# Fitting an antibody to a bacterial DUF1330 protein

How does an antibody cover a surface that is both oily and charged? This site on a bacterial DUF1330 domain-containing protein sets leucine, valine and prolines beside acidic side chains and an arginine. Burying nonpolar groups is generally favorable, but burying a charge without a partner is costly.

Target sequence: MSVYCIGRLTIRDPSWLEEYGPPTQDLVEKHGGRYLVRGGAMEQREGEGPLPDSMVMLEFPTKEQAIAWHEDPDYAPLRALRDSGSSLDFVLVEGTD

Starting antibody Fv: VH: QVQLVQSGAEVKKPGSSVKVSCKASGGGALDLFTSWVRQAPGQGLEWMGWIARFFGFTNYAQKFQGRVIITADESSNTAYMELNSLKSEDTAVYYCAKPNEKESKRKNEPLKPDSEIWGQGTMVTVSS VL: DIVLTQTPLSLPVSLGDQASISCRSSQSLDDDEGLNNLHWYLQKPGQSPKLLIYKVSKRASGVPDRFSGSGSGTDFTLKISRVEAEDLGVYFCSQDAKLFSITFGAGTKLELK

This is the structural model for those sequences.
Amino acid sequence: MSVYCIGRLTIRDPSWLEEYGPPTQDLVEKHGGRYLVRGGAMEQREGEGPLPDSMVMLEFPTKEQAIAWHEDPDYAPLRALRDSGSSLDFVLVEGTD
Amino acid sequence: QVQLVQSGAEVKKPGSSVKVSCKASGGGALDLFTSWVRQAPGQGLEWMGWIARFFGFTNYAQKFQGRVIITADESSNTAYMELNSLKSEDTAVYYCAKPNEKESKRKNEPLKPDSEIWGQGTMVTVSS
Amino acid sequence: DIVLTQTPLSLPVSLGDQASISCRSSQSLDDDEGLNNLHWYLQKPGQSPKLLIYKVSKRASGVPDRFSGSGSGTDFTLKISRVEAEDLGVYFCSQDAKLFSITFGAGTKLELK
């Protein structure tokens, strides 16, 4: 059963972007995941709330792999770097298949 | 060797829009900043904005807010700059540029550009 | 936001001369880590700008050592120890502090007398 990680990213300071992206993608791939959405264009079709600055969506083959990525000690410093200049609302959602 | 190749010159009417492309070739880098800078004939350089291609995050100069849209297509390694509501003062050469990233051989040494790569420029002429 | 003022706007020289170009910032470009985000570009006629000096004093790849940069705070200088024909063109200073506002000086044209 695939698992999806969905993030709404608000960027306060973009200085972390170059250093964060590539190593984070490598760690996601190490744990069998991949980006499905990485900052794609957004259009608000319904609702009145503010859009985030960027949306991300990851796919992992299993929940255990998604959690293993998120808790990887090598990810901790990257997560801290992202948090230094952004806020992320990040949820893990099980797929219907 | 990374190169930036821009789309060809354009002649536009006032009030129209232009979209300039900037294709990166010869490297493999997917997650680069791409800046857009313009230069009116006989004048200096004026920064328009940049995009961080990895997240699609953009930052625009205040002068161009509301008129400029910078996008990127990761699959084609191409950035785009669209300028709307063109006026005669928008006549300029438009450049894309990015840092020429070198991979550090030391684990604790940050990546630093020691050169920049600029496209060849795209002349946009706005006349009635 | 940050205005860069270059002087002179035109600098006539003879080949072999020393040349000095000034860039003054409306705000200090020092940060808490002592980093100065001031850069120099050379644009030759009909060509794209080319990075010459970055972070005040560091020469970009392939730039001869006759080019040197110095300065701190609000005052910065580019020097050419012995001008050669290939050095002719327009020199721009630029700042990219915090990446939210990138600005350029108006340029200094280095030209033959």

Every structure and binding outcome described here is computed, not measured. Residues are numbered sequentially along each chain, and each variant is compared with the working design, the best so far.

## Heavy-chain Phe54Asp/Phe57Leu and light-chain Phe100Arg

What happens when three rings are replaced? Heavy-chain Phe54 rests against target Gly21, Gln25, Tyr35 and Arg38, heavy-chain Phe57 against target Ile11, Pro14 and Asp53, and light-chain Phe100 against target Pro14.

Predicted binding is reduced. The model cannot place this variant reliably, so lost aromatic packing is only a plausible explanation.

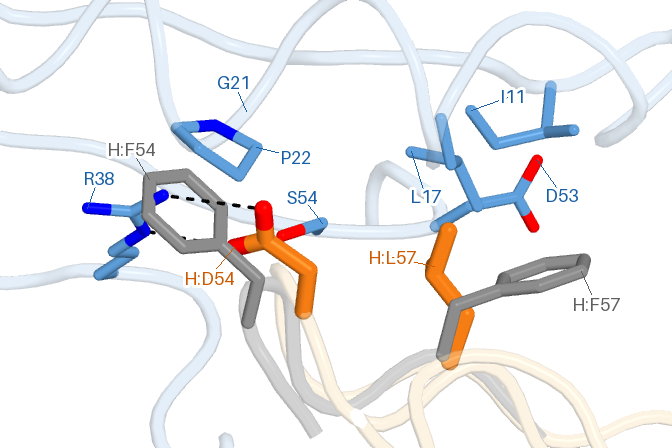
Heavy-chain Phe54Asp/Phe57Leu, old side chains gray and new ones orange, with target Ile11, Gly21 and Arg38 in blue. Throughout, dashed lines are the polar contacts of just the one model drawn; the text counts only contacts that most of the models share.

## Heavy-chain Phe54Ser/Phe55Leu

Can smaller side chains replace heavy-chain Phe54 and its neighbor? Phe55 contacts target Trp16, Leu17, Tyr20 and Val56, with a backbone hydrogen bond to target Ser54.

Predicted binding is greatly reduced, and no dependable pose emerges. Serine and leucine probably cover less nonpolar surface.

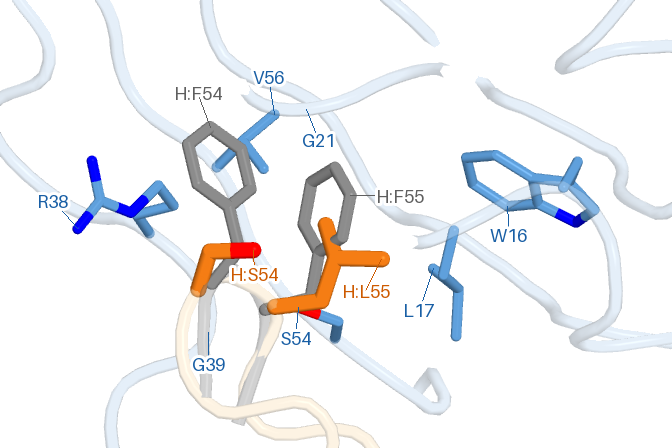
Heavy-chain Phe54Ser/Phe55Leu, overlaid on the earlier pose, with target Trp16, Leu17 and Arg38.

## Heavy-chain Ala52Asp/Ser104Arg/Glu109Ser

What does rearranging charge do? Heavy-chain Ala52 grazes target Leu17, while Ser104 and Glu109 make no lasting contact.

Predicted binding is improved, and this becomes the working design. The pose shifts, bringing heavy-chain Asp52 and Trp50 against target Leu17, while heavy-chain Arg104 forms a salt bridge with target Glu18. That charge pairing may help, though its share cannot be separated out.

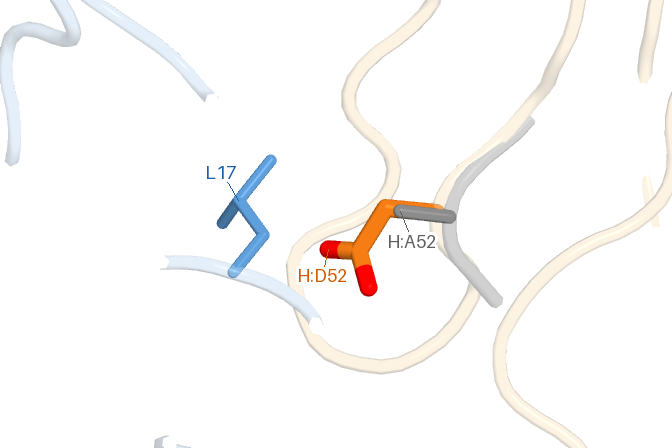
Heavy-chain Ala52Asp beside target Leu17.

## Heavy-chain Phe54Tyr/Gly56Asp and light-chain Phe100Tyr

Is there room for two hydroxyls and a carboxylate? Heavy-chain Phe54 retains its packing partners, heavy-chain Gly56 brushes target Gly39, and light-chain Phe100 meets target Asp13 and Pro14.

The result is sharply reduced predicted binding, with an uncertain pose. The added polar groups may crowd the interface or lose water without gaining partners.

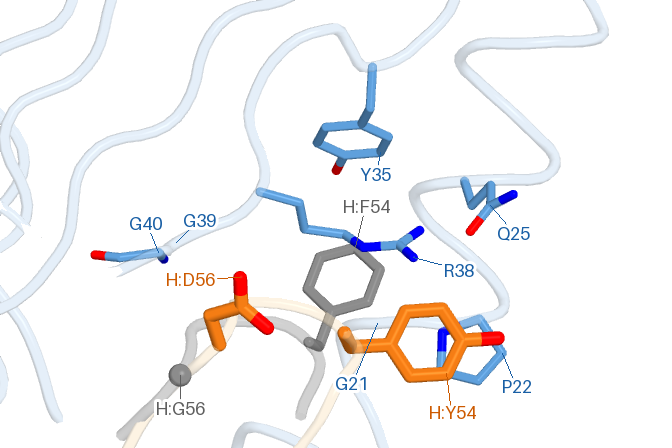
Heavy-chain Phe54Tyr/Gly56Asp with target Gln25, Tyr35, Arg38 and Gly39.

## Heavy-chain Pro99Arg and light-chain Lys98Gln

Do these two positions matter, when neither residue consistently touches the target?

Predicted binding is improved, so both mutations are kept. Heavy-chain Arg99 just reaches target Glu18, while light-chain Gln98 stays out of contact. Another positive charge near the glutamate could help, as could a change in loop shape.

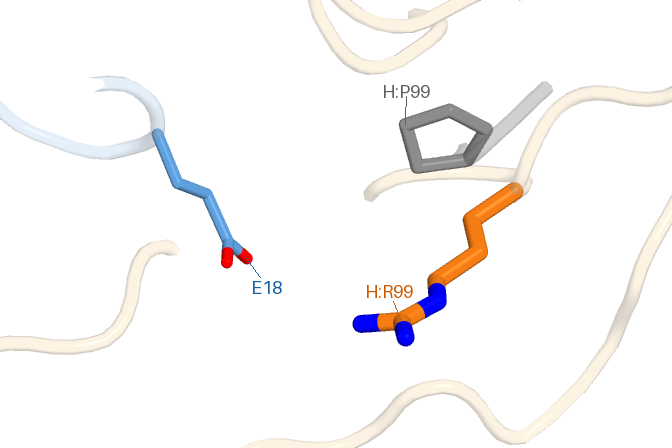
Heavy-chain Pro99Arg beside target Glu18.

## Heavy-chain Phe54Leu/Phe55Trp and light-chain Phe100Leu

Will other hydrophobic shapes serve? Heavy-chain Phe54 lies against target Gly21, Gln25, Tyr35 and Arg38, heavy-chain Phe55 now also reaches target Leu9, and light-chain Phe100 touches target Pro14.

Predicted binding is greatly reduced. There is no trustworthy pose to inspect, but the result suggests that shape matters as well as hydrophobicity.

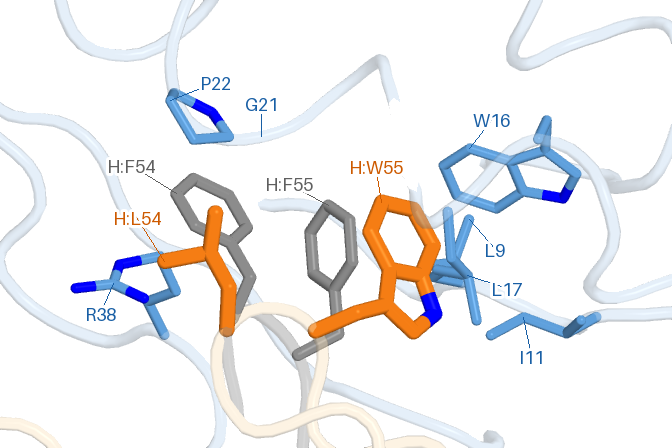
Heavy-chain Phe54Leu/Phe55Trp, overlaid on the earlier pose, with target Leu9, Trp16, Leu17 and Arg38.

## Heavy-chain Ala29Tyr/Arg106Lys/Asn108Gly

What about the rim? Heavy-chain Arg106 skims target Glu19, while Ala29 and Asn108 have no regular partners.

Predicted binding is essentially unchanged, and the working design stays. Heavy-chain Tyr29 gains packing against target Pro22 and Lys106 keeps the glancing contact, with no evident net benefit.

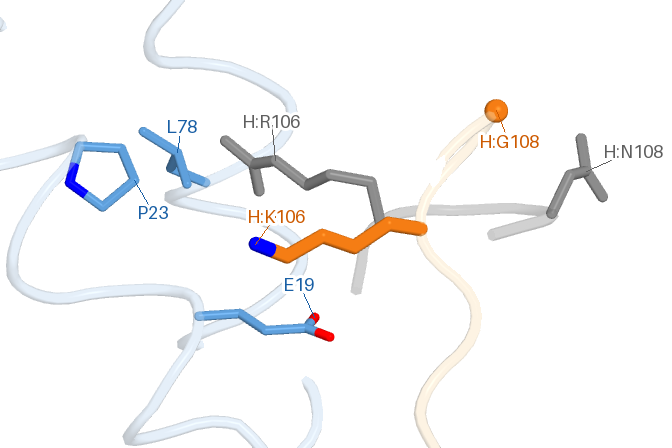
Heavy-chain Arg106Lys/Asn108Gly with target Glu19, Pro23 and Leu78.

## Heavy-chain Asn108Gly/Glu116Thr and light-chain Leu99Tyr

How does a new ring fare alongside two loop changes? Of the old residues, only light-chain Leu99 touches the target, at Ser15.

With predicted binding about the same, these mutations are set aside. The tyrosine keeps that contact. Added packing of heavy-chain Phe55 against target Ser54, and light-chain Phe100 against target Asp13, brings no clear advantage.

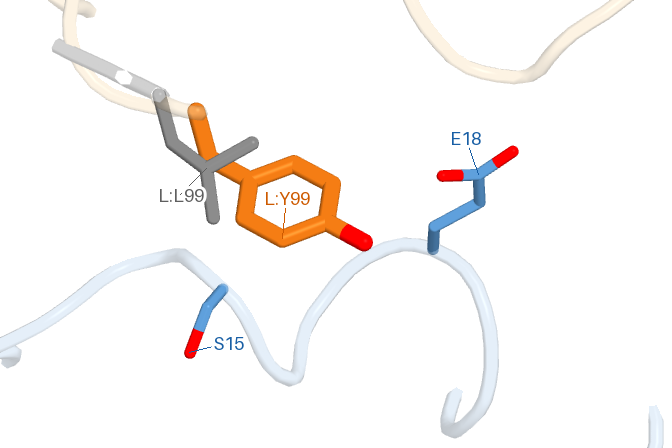
Light-chain Leu99Tyr with target Ser15 and Glu18, the old binder overlaid on the new pose.

## Heavy-chain Leu32Thr/Phe55Gln/Arg99Tyr

Can neutral polar groups take over here? Heavy-chain Leu32 contacts target Pro22, Phe55 occupies the patch around target Leu17, and Arg99 grazes target Glu18.

Predicted binding is severely reduced, leaving the pose unresolved. Glutamine probably suits the oily patch poorly, though the other mutations may contribute.

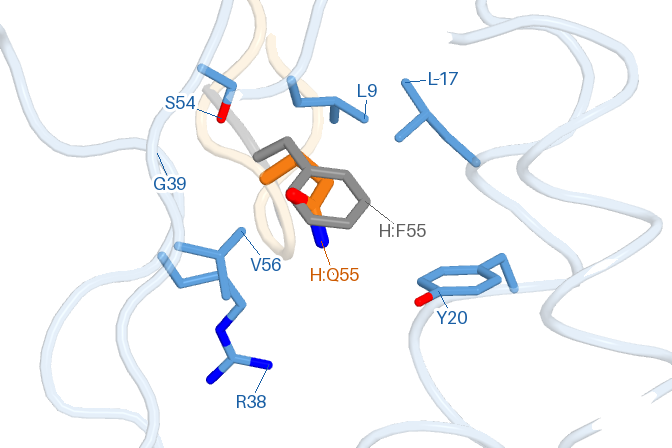
Heavy-chain Phe55Gln with target Leu9, Leu17, Tyr20 and Val56.

## Heavy-chain Leu32Pro

What if proline replaces the leucine resting on target Pro22?

This single mutation reduces predicted binding. The proline holds no stable contact, and heavy-chain Asp31 now lies near target Glu18. Lost packing and repulsion between the acids are both likely costs.

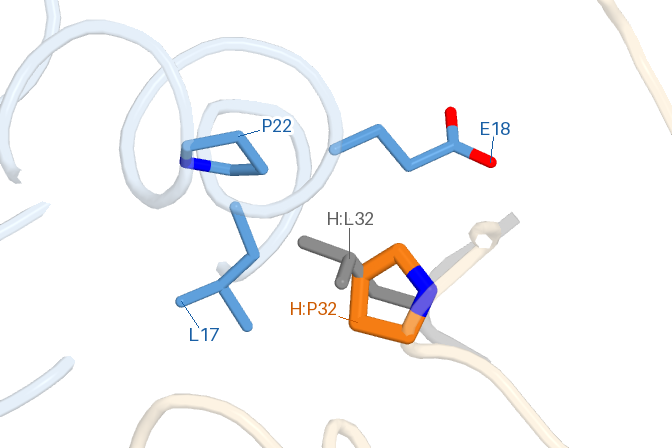
Heavy-chain Leu32Pro with target Leu17, Glu18 and Pro22.

## Heavy-chain Ala29Tyr/Asp31Ser/Phe57Val

How do two hydroxyls combine with a smaller hydrophobic residue? Heavy-chain Ala29 and Asp31 lack steady partners, while Phe57 touches target Ile11, Pro14, Leu17 and Asp53.

Predicted binding is improved, and all three join the working design. Heavy-chain Tyr29, Ser31 and Leu32 hydrogen-bond to target Glu18, the last through a backbone bond. Heavy-chain Val57 retains target Ile11 and Leu17, while Phe55 trades target Leu9 and Trp16 for Gly21. Offering the glutamate donors in place of an acid may explain the gain, though Tyr29 brought no net benefit in its earlier combination.

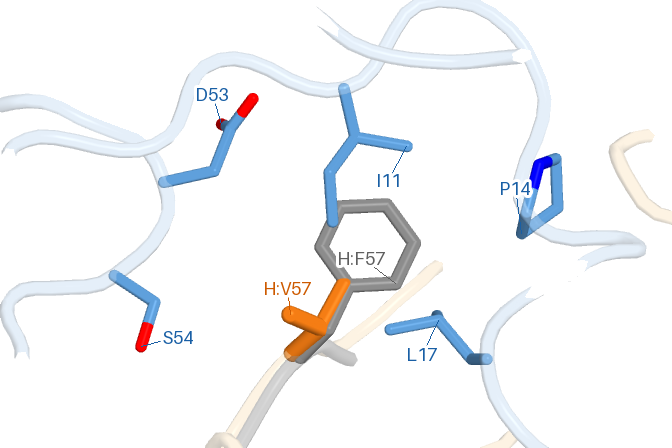
Heavy-chain Phe57Val with target Ile11, Pro14, Leu17 and Asp53.

## Heavy-chain Pro110Asn

Does replacing a loop proline with no persistent target contact change anything?

It improves predicted binding and is carried forward. Asn110 makes no steady contact either, but heavy-chain Arg104 now leans on target Glu18, and heavy-chain Arg106 salt-bridges that glutamate and touches target Ser15. Heavy-chain Ser31 loses its hydrogen bond. Removing proline's backbone constraint probably lets the arginines settle closer.

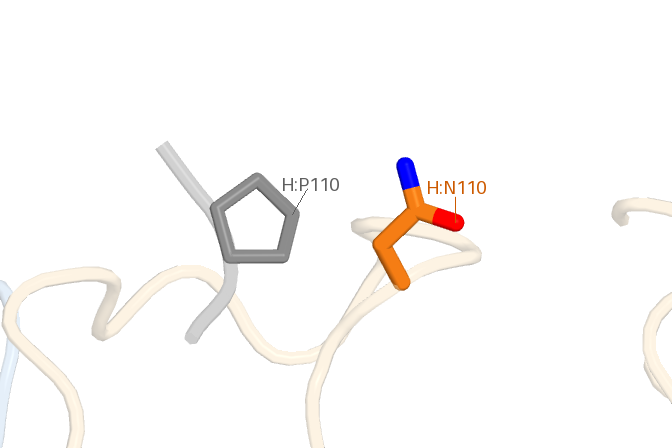
Heavy-chain Pro110Asn, the old binder overlaid on the new pose, with no target residue near enough to draw.

## Heavy-chain Asn108Gly/Asn110Pro and light-chain Phe100Leu

What if the proline returns in different company? Neither heavy-chain asparagine holds the target, and light-chain Phe100 sits on target Pro14.

Predicted binding is reduced. The leucine still meets Pro14, but heavy-chain Arg104, Lys105 and Arg106 lose their packing against target Glu18, Glu19 and Ser15, respectively. This fits proline constraining the loop, without excluding the other mutations.

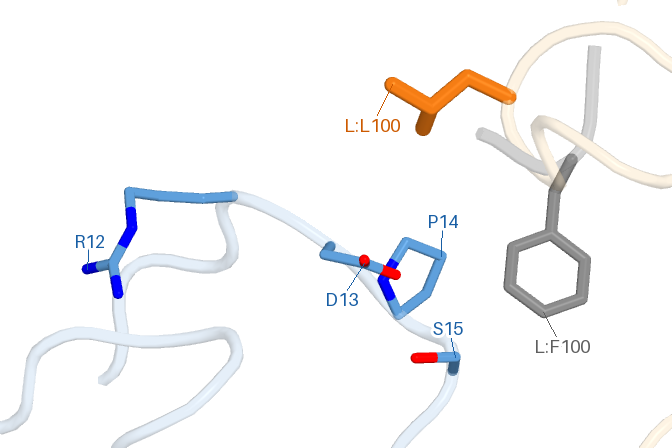
Light-chain Phe100Leu with target Asp13, Pro14 and Ser15.

## Light-chain Glu33Lys

What follows from reversing a charge that has no lasting partner on the target?

Reduced predicted binding is the result. The lysine finds no partner, yet the same three heavy-chain packing contacts disappear. Heavy-chain Arg104 turns to target Pro22 and Asp26, and heavy-chain Glu101 approaches target Glu18. The effect appears indirect, and the contacts do not show how it travels.

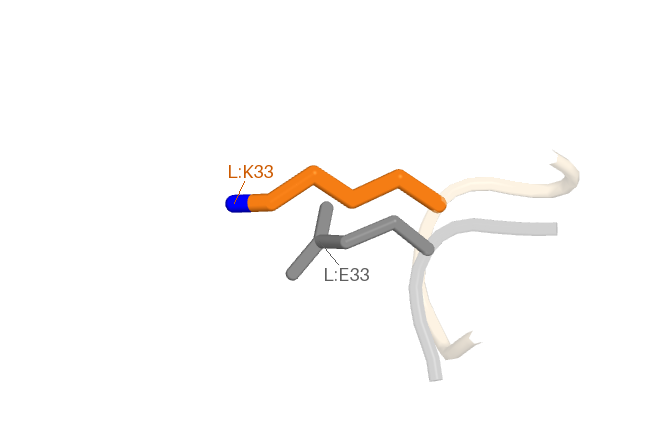
Light-chain Glu33Lys, the old binder overlaid on the new pose, with no target residue near enough to draw.

## Heavy-chain Leu32Lys/Phe54Gln/Lys105Thr

Can these three contacts be remade? Heavy-chain Leu32 meets target Glu18 and Pro22, Phe54 covers target Gly21, Pro22, Gln25 and Arg38, and Lys105 touches target Glu19.

Predicted binding is greatly reduced, and the placement is unreliable. Losing two nonpolar side chains from the target helix is a likely cause.

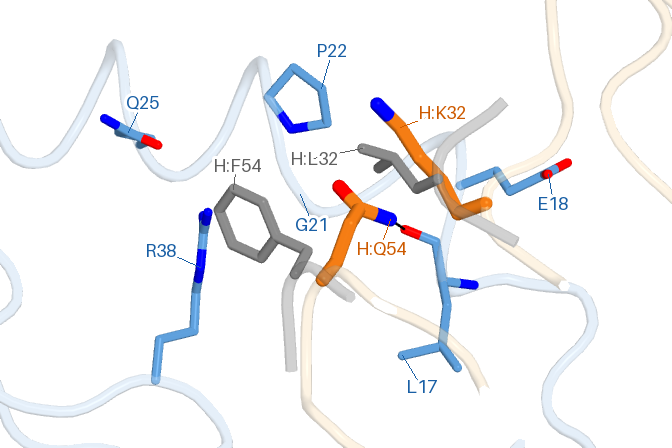
Heavy-chain Leu32Lys/Phe54Gln with target Glu18, Pro22, Gln25 and Arg38.

## Heavy-chain Ser31Thr/Phe55Leu

How do two conservative swaps fare? Heavy-chain Ser31 brushes target Glu18, while Phe55 contacts target Leu17, Tyr20, Gly21 and Val56.

They strongly reduce predicted binding. Thr31 keeps the light touch. Leu55 preserves the backbone bond to target Ser54 but packs against only target Trp16 and Leu17. Heavy-chain Leu32 also loses target Glu18, and heavy-chain Phe54 loses target Pro22. Leucine probably underfills the patch, though threonine may disturb its own loop too.

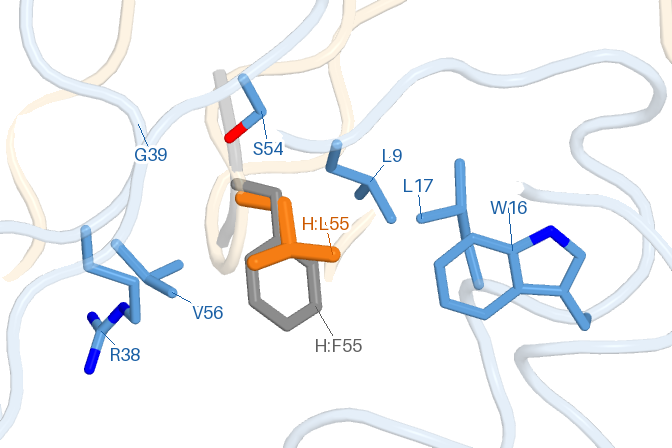
Heavy-chain Phe55Leu with target Trp16, Leu17, Ser54 and Val56.

## The final design

The best design is the one completed by heavy-chain Pro110Asn, with predicted binding greatly improved over the start and a confidently modelled interface. It carries heavy-chain Ala29Tyr/Asp31Ser/Ala52Asp/Phe57Val/Pro99Arg/Ser104Arg/Glu109Ser/Pro110Asn and light-chain Lys98Gln.

Final sequence: VH: QVQLVQSGAEVKKPGSSVKVSCKASGGGYLSLFTSWVRQAPGQGLEWMGWIDRFFGVTNYAQKFQGRVIITADESSNTAYMELNSLKSEDTAVYYCAKRNEKERKRKNSNLKPDSEIWGQGTMVTVSS VL: DIVLTQTPLSLPVSLGDQASISCRSSQSLDDDEGLNNLHWYLQKPGQSPKLLIYKVSKRASGVPDRFSGSGSGTDFTLKISRVEAEDLGVYFCSQDAQLFSITFGAGTKLELK

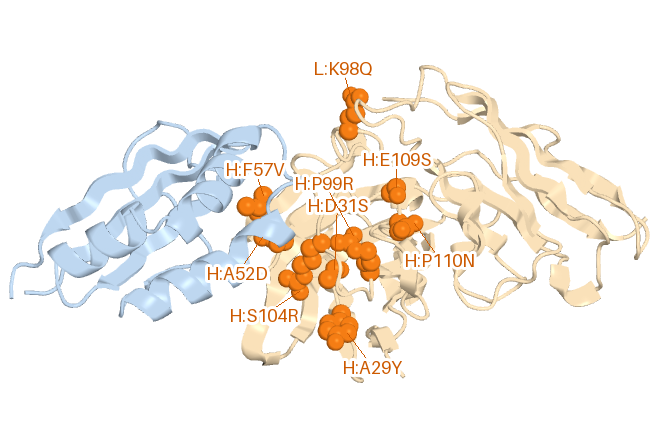
The final complex, target pale blue and binder pale orange, with side chains that differ from the start as orange spheres.

## What this target wants

The predictions favor phenylalanines at heavy-chain 54 and 55, the first spanning target Gly21, Pro22, Gln25 and Arg38, the second covering target Leu17, Tyr20 and Val56. Every variant altering either fares worse, although none changes one alone. Nonpolar support comes from heavy-chain Leu32, Phe33, Trp50 and Val57 and light-chain Phe100.

Around target Glu18, they favor hydrogen-bond donors and well-placed positive charges: heavy-chain Arg99, Arg104 and Arg106, on a loop with asparagine at 110. Target Arg38 finds its own counter-charge in heavy-chain Glu74.

They argue against proline at heavy-chain 32 or 110 and against bringing more acids toward target Glu18, though heavy-chain Asp114 remains close to it. Nor do they favor positive charge just anywhere, as light-chain Glu33Lys shows. It seems most useful where it can reach a target carboxylate.